The surface this nanobody covers, on a bacterial virulence factor domain-containing protein, has two distinct parts. One is helical, with an aspartate among methionine, tyrosine and leucine side chains. The other is built from strands, where lysines sit among hydrophobic residues beside a loop bearing two arginines.

Target sequence: MKLTVIKWRDIPTQVMIKKSRREVEKLQLDNRFMEAVDSAATLGDSTDADAYLTDWHNEVTEIADGDLKEPVETKAAELEAAFTDEVLLSYVNNAGYKP

Starting nanobody: QVQLQESGGGLVQAGGSLRLSCTTSGRTYSINVSSWFRQAPGEEREFVGAIFSLDGTTYYADSVKGRFTISRDNAKNTFYLQMNSLKTEDTAVYYCAASLTTEYDDEAYYQYWGQGTQVTVSS

A model of the two together, with the target as the first chain:
């Protein structure tokens, strides 16, 4: 089954696990991630709407079949913990890219 | 984040026309794809059509090609579904949806959804 992290540049915003067309579990990360995307886009001089939209993408990883809810919650918790407010600010100050 | 609201549903006779509207609010600049889905009673929700924000490219399900047209009015943060030559099999609840990414025909990739509007096509 597929684990997907929805990102703008290097900033994650949502985690999804899809086993089949009907077996999907999704979890939105805390709103501070979307706020960071907005800040990074503004500070990075992304005045071109086309550039902003183009930098959204899906990061896909194949994982072993199993339950959907626990792995999606685990991945979301890992991302929340890894992206402290200080870490997230460093991405914002690097135009949304990992410093 | 993004809120969507459908309007324009109702009862229409077969062969008739109807236009649905979807008004968007919030982070509307973040939307890559705006789309319509529909669900008839007892059936799975199915893709109807999509419009891309970047270049305005449209895609349609085979069942509606040539009869349905998606358009948008960015000044009003609204996109539309013009439905012509309506058939009784077009009877469904119609949902508008928005995606941050470019996957357009799979509902799993849509983060934001409207409440749905009923379209009933009578013979």
């Amino acid at each position: 089954m597929k684990l997907t992290v929805i990102k703008w540049r290097d900033i994650p915003t949502q985690v999804m696990i899809k086993k089949s067309r009907r077996e999907v579990e999704k979890l939105q990360l805390d709103n501070r991630f979307m706020e960071a995307v907005d800040s990074a886009a503004t500070l990075g001089d992304s005045t071109d709407a086309d550039a902003y939209l183009t930098d959204w993408h899906n990061e896909v990883t194949e994982i072993a079949d199993g339950d959907l809810k626990e792995p999606v919650e685990t991945k979301a918790a890992e991302l929340e913990a890894a992206f402290t407010d200080e870490v997230l600010l460093s991405y914002v100050n690097n135009a949304g890219y990992k410093p | 984040q993004v809120q969507l609201q459908e309007s324009g549903g109702g009862l229409v006779q077969a062969g008739g026309s109807l236009r649905l509207s979807c008004t968007t609010s919030g982070r509307t600049y973040s939307i890559n794809v705006s789309s319509w889905f529909r669900q008839a009673p007892g059936e799975e929700r199915e893709f109807v059509g999509a419009i891309f924000s970047l270049d305005g490219t449209t895609y349609y399900a085979d069942s509606v090609k040539g009869r349905f047209t998606i358009s948008r009015d960015n000044a009003k943060n609204t996109f539309y579904l013009q439905m012509n030559s309506l058939k009784t099999e077009d009877t469904a609840v119609y949902y508008c949806a928005a995606s941050l990414t470019t996957e357009y025909d799979d509902e799993a990739y849509y983060q934001y959804w409207g409440q749905g509007t009923q379209v009933t096509v009578s013979s």

All structures and outcomes here are computed, so statements about binding describe a predicted interface that no experiment has tested.

At the start, the nanobody's CDR1 loop lies against the helices and its CDR3 loop against the strands. Each mutant is built on, and compared with, the best design so far, called the template.

The double mutant Ser99Arg/Thr102Gly, in CDR3, is predicted to bind more weakly than the starting design. Neither original residue has a lasting contact with the target. Arg99 rests against the target's Met34 and forms a salt bridge with its Asp38, while Gly102 grazes the target's Ile6 and Trp56. The nanobody also docks differently, so the new salt bridge is not simply an addition to the old interface.

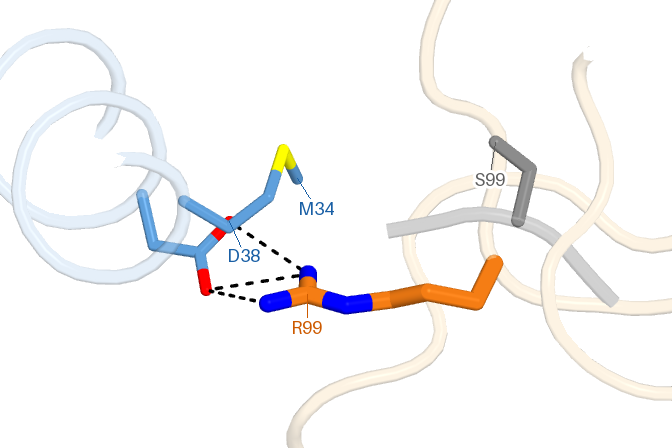
Ser99Arg near target Met34 and Asp38, with the old binder laid onto the new pose, the old side chain gray, the new one orange and target residues blue. Dashes in these pictures mark polar contacts in a single prediction; a bond that most other predictions lack is treated as absent in the text.

Ser99Arg alone is also expected to hurt. This time the arginine only brushes the target's Asn58, so it may add bulk and charge with little in return. The starting design remains the template.

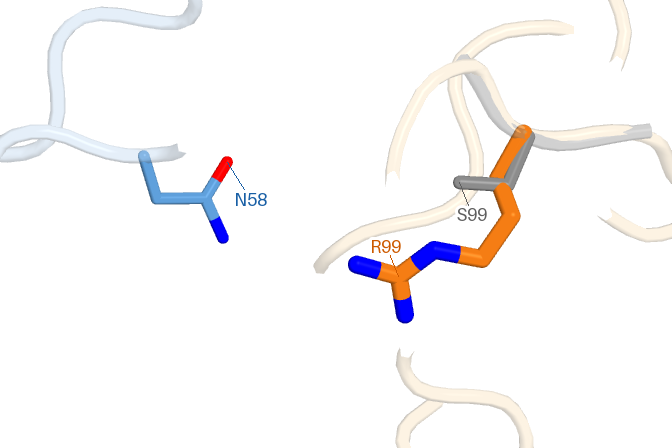
Ser99Arg beside target Asn58.

Ser30Trp, in CDR1, leaves predicted binding about the same. The serine leans on the target's Tyr52, whereas tryptophan also reaches its Trp8, Val37, Asp38, Ala41 and Trp56, and hydrogen bonds to Asp38. The contacts do not explain why this broader footprint brings no gain, and the substitution is not kept.

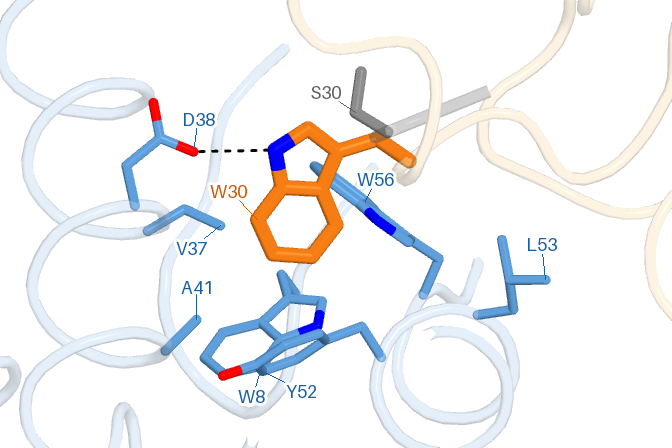
Ser30Trp among target Trp8, Val37, Asp38, Ala41, Tyr52, Leu53 and Trp56.

Asn32Thr, further along CDR1, is predicted to be severely damaging. Asparagine lies against the target's Leu53 and hydrogen bonds to its backbone, while threonine only skims the target's Leu53 and Trp56. The shorter, branched side chain probably cannot reach that backbone. Over in CDR3, Thr101 also loses contact with the target's His57 and Asn58.

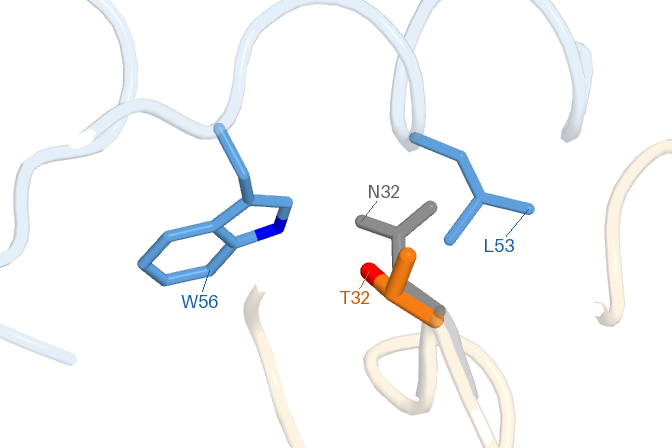
Asn32Thr next to target Leu53 and Trp56.

Ala108Asp, in CDR3, is expected to give a stronger binder. Like alanine, aspartate touches the target's Val24 and makes a backbone hydrogen bond to its Lys26. It adds a salt bridge to the target's Lys18 and a hydrogen bond to the backbone of its Arg22. That arginine also gains a backbone hydrogen bond with the nanobody's Arg45 and a salt bridge with its Glu107. A small acid seems well matched to this positively charged patch, and the mutant becomes the template.

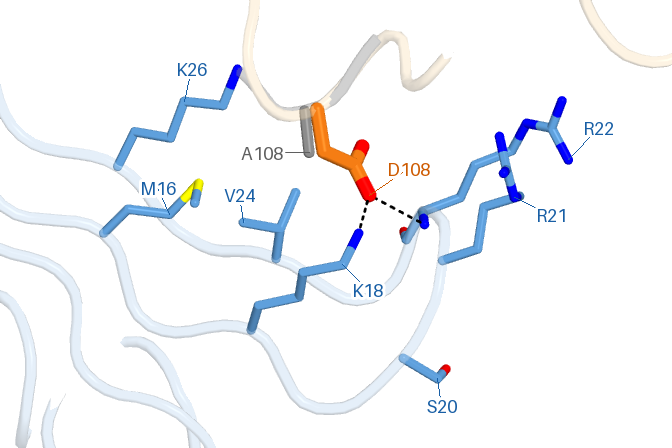
Ala108Asp with target Lys18, Arg22, Val24, Lys26 and their neighbors.

With Arg27His, in CDR1, predicted binding is weaker. Arginine lies along the target's Met34 and Asp38 and forms a salt bridge with the latter. Histidine, shorter and mostly uncharged, manages only a hydrogen bond to Asp38, apparently a poor replacement. The nanobody's Leu54 also comes away from the target's Leu53.

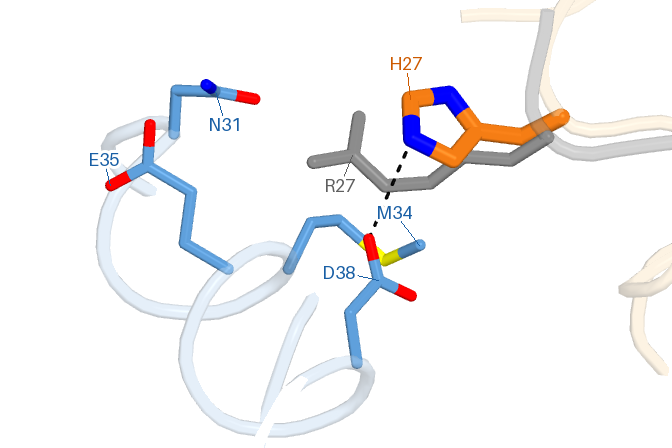
Arg27His facing target Asn31, Met34, Glu35 and Asp38.

The Asp108Trp mutant is predicted to bind far more weakly. Tryptophan settles against the target's Met16, Lys18 and Val24, but gives up the salt bridge to Lys18 and the hydrogen bonds to the target's Arg22 and Lys26. The nanobody's Ser30, Arg45 and Thr101 lose contacts too. Hydrophobic bulk seems unable to replace the polar network here.

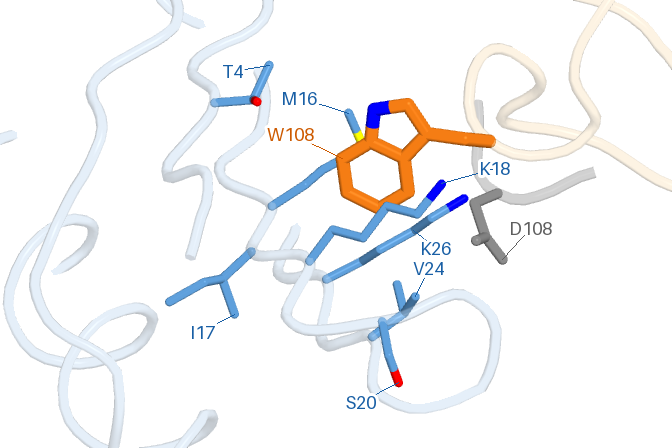
Asp108Trp with target Met16, Lys18, Val24, Lys26 and nearby residues.

Tyr109Phe, which removes a hydroxyl from CDR3, is expected to hurt. The ring stays on the target's Met16 but trades its Lys18 for its Asn58. The nanobody's Ser30 and Thr101 both lose the target's Trp56, and the backbone hydrogen bond from framework Arg45 moves from target Arg22 to Arg21. The hydroxyl may help seat the ring in a position that suits the wider interface.

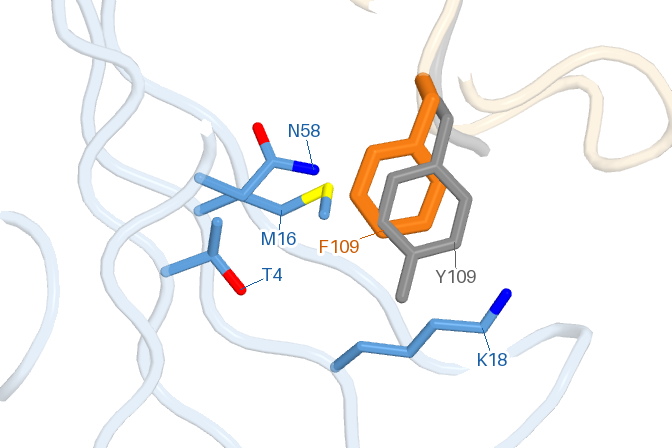
Tyr109Phe near target Thr4, Met16, Lys18 and Asn58.

Ser99Arg/Thr102Arg is predicted to be advantageous. Where the old residues had no stable partners, Arg99 lightly touches the target's Asn58 and Arg102 rests on its Thr54. The nanobody's Asp108 also gains packing against the target's Lys18. Ser99Arg alone was unfavorable on an earlier template, but Thr102Arg has no separate test, so the credit stays with the pair. Both join Ala108Asp in the template.

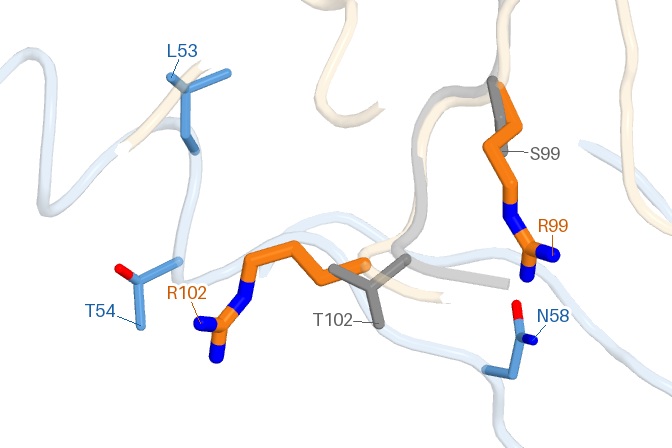
Ser99Arg/Thr102Arg alongside target Leu53, Thr54 and Asn58.

Arg102Ser/Asp108Ala is expected to be a weaker binder. Ser102 no longer reaches the target's Thr54. Ala108 still contacts the target's Lys18, Val24 and Lys26, but lacks the salt bridge to Lys18 and the hydrogen bond to the target's Arg22. The bonds from the nanobody's Arg45 and Glu107 to Arg22 disappear, as does its Thr101 hydrogen bond to target Asn58. Much of this reverses what Ala108Asp brought, although either substitution could contribute to the outcome.

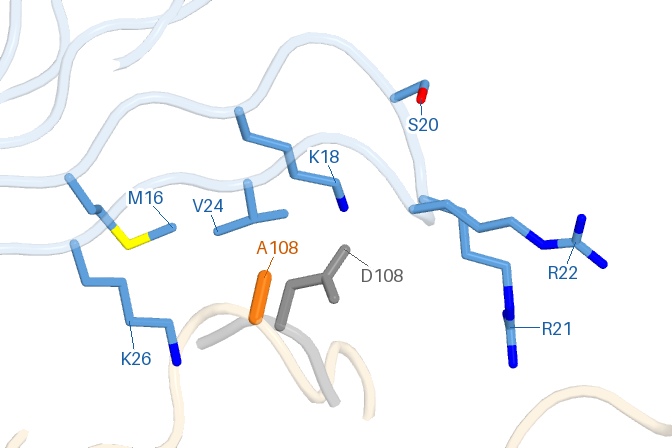
Asp108Ala with target Lys18, Arg22, Val24, Lys26 and their neighbors.

Tyr109Leu is predicted to be damaging. Leucine keeps the target's Met16 but loses its Lys18, and the nanobody's Thr101 no longer hydrogen bonds to target Asn58. Both replacements at this position lose Lys18, which suggests that tyrosine's full reach matters.

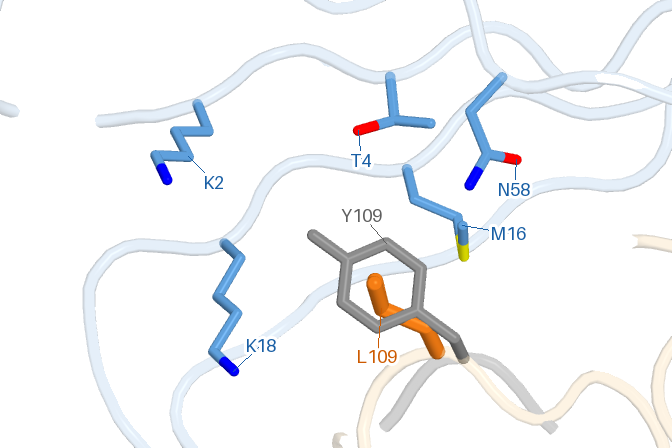
Tyr109Leu near target Lys2, Thr4, Met16, Lys18 and Asn58.

For Ser53Tyr/Leu100Tyr, spanning CDR2 and CDR3, predicted binding is weaker. The nanobody's Tyr53 makes fuller contact with the target's Leu53 than serine did, while its Tyr100 meets target Ile6 and Trp56, just as leucine did. The hydrogen bond from nanobody Thr101 to target Asn58 is lost. The larger rings may nudge CDR3 out of place, but their effects cannot be separated.

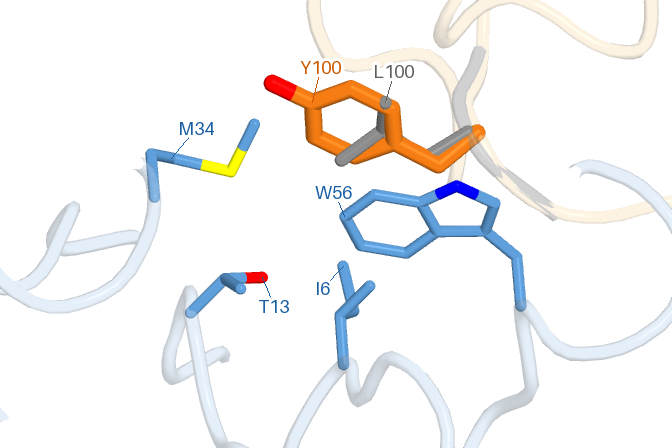
Leu100Tyr among target Ile6, Thr13, Met34 and Trp56.

The Tyr104Gly mutant is predicted to bind more tightly. Neither tyrosine nor glycine at this CDR3 position holds a contact with the target, so the effect looks indirect. The nanobody's Glu103 now lies against the target's His57 and Asn58, and its Glu107 gains a salt bridge with target Arg21, although its Arg102 leaves target Thr54. Glycine's backbone freedom may let the loop place these glutamates better. The substitution is carried into the template.

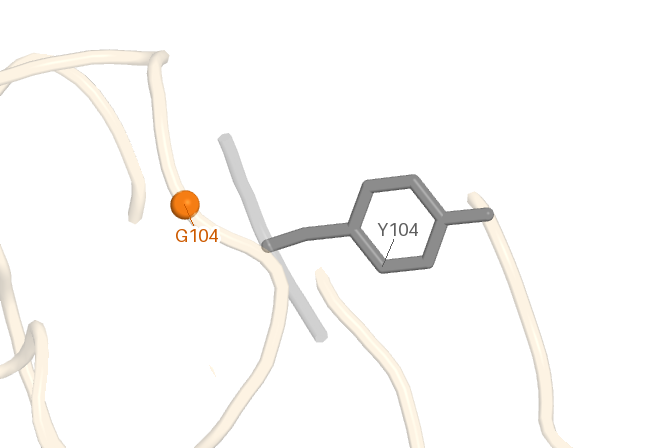
Tyr104Gly with the old binder laid onto the new pose and no target residue close enough to draw.

Asp106Gln, also in CDR3, is expected to hurt. Aspartate forms a salt bridge with the target's Lys18, which neutral glutamine scarcely touches. The nanobody's Glu107 loses its salt bridge to target Arg21 and its packing against Arg22, and nanobody Asp108 loses its hydrogen bond to that same Arg22. The charge at 106 probably helps anchor the whole acidic stretch.

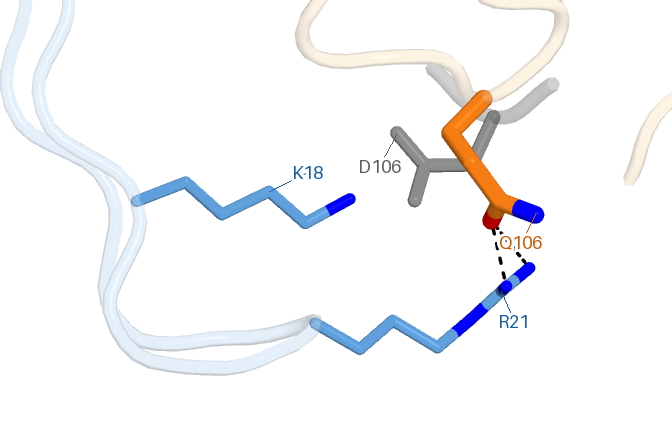
Asp106Gln beside target Lys18 and Arg21.

Arg27Phe/Asn32Ser, in CDR1, is expected to be a weaker binder. Phe27 covers the target's Met34, Glu35 and Asp38 but cannot form arginine's salt bridge. Ser32 loses the hydrogen bond to the target's Leu53, and the nanobody's Glu103 slips off target His57. Each substitution removes a polar interaction, so either could be responsible.

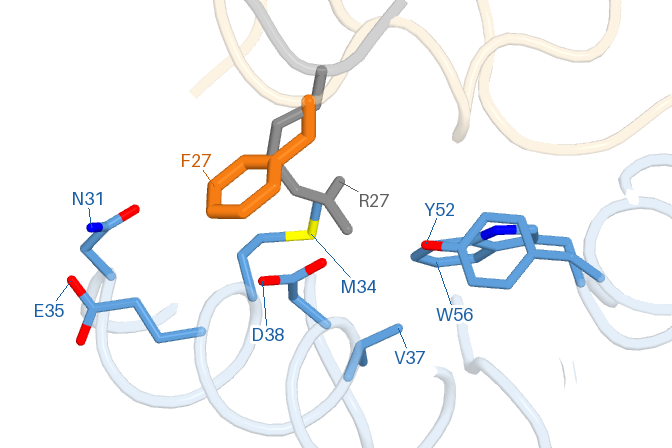
Arg27Phe with target Met34, Glu35, Asp38 and surrounding residues.

Asn32Ser by itself is predicted to be damaging as well. Serine makes only glancing contact with the target's Leu53, where asparagine both packs and hydrogen bonds to the backbone. As with threonine, a short hydroxyl side chain appears unable to stand in for the amide, and the template is unchanged.

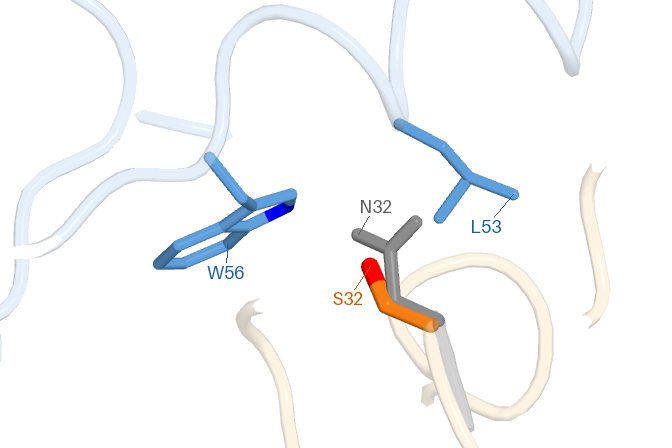
Asn32Ser next to target Leu53 and Trp56.

The best design overall is Ser99Arg/Thr102Arg/Tyr104Gly/Ala108Asp. It is predicted to bind far more tightly than the starting nanobody, and its interface is modelled with confidence.

Final nanobody: QVQLQESGGGLVQAGGSLRLSCTTSGRTYSINVSSWFRQAPGEEREFVGAIFSLDGTTYYADSVKGRFTISRDNAKNTFYLQMNSLKTEDTAVYYCAARLTREGDDEDYYQYWGQGTQVTVSS

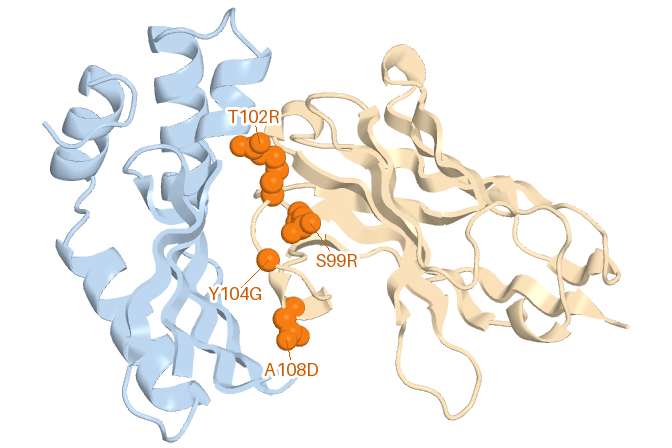
The whole final complex, with the target pale blue, the nanobody pale orange and the side chains that differ from the start as orange spheres.

Against the target's basic patch of Lys18, Arg21 and Arg22, the predictions favor acidic side chains: Asp106, Glu107 and Asp108 in CDR3, supported by framework Glu44. Nearby, they prefer tyrosine at nanobody position 109, spanning the target's Met16 and Lys18. The nanobody's Leu100, Thr101 and Glu103 cover the target's strand from Trp56 to Asn58. Glycine at 104 and the arginine pair at 99 and 102 are also favored in CDR3, perhaps for shaping the loop, since none holds a steady contact in the final model.

On the helical side, the predictions favor arginine at nanobody position 27 to pair with the target's Asp38, and asparagine at 32 to reach the backbone of its Leu53. They argue against shortening either residue, removing the charge at nanobody position 106 or 108, or making 109 purely hydrophobic. Added aromatic bulk is at best tolerated in these mutants, so the modelled interface seems to reward matched charges and well-placed hydrogen bonds more than a larger footprint.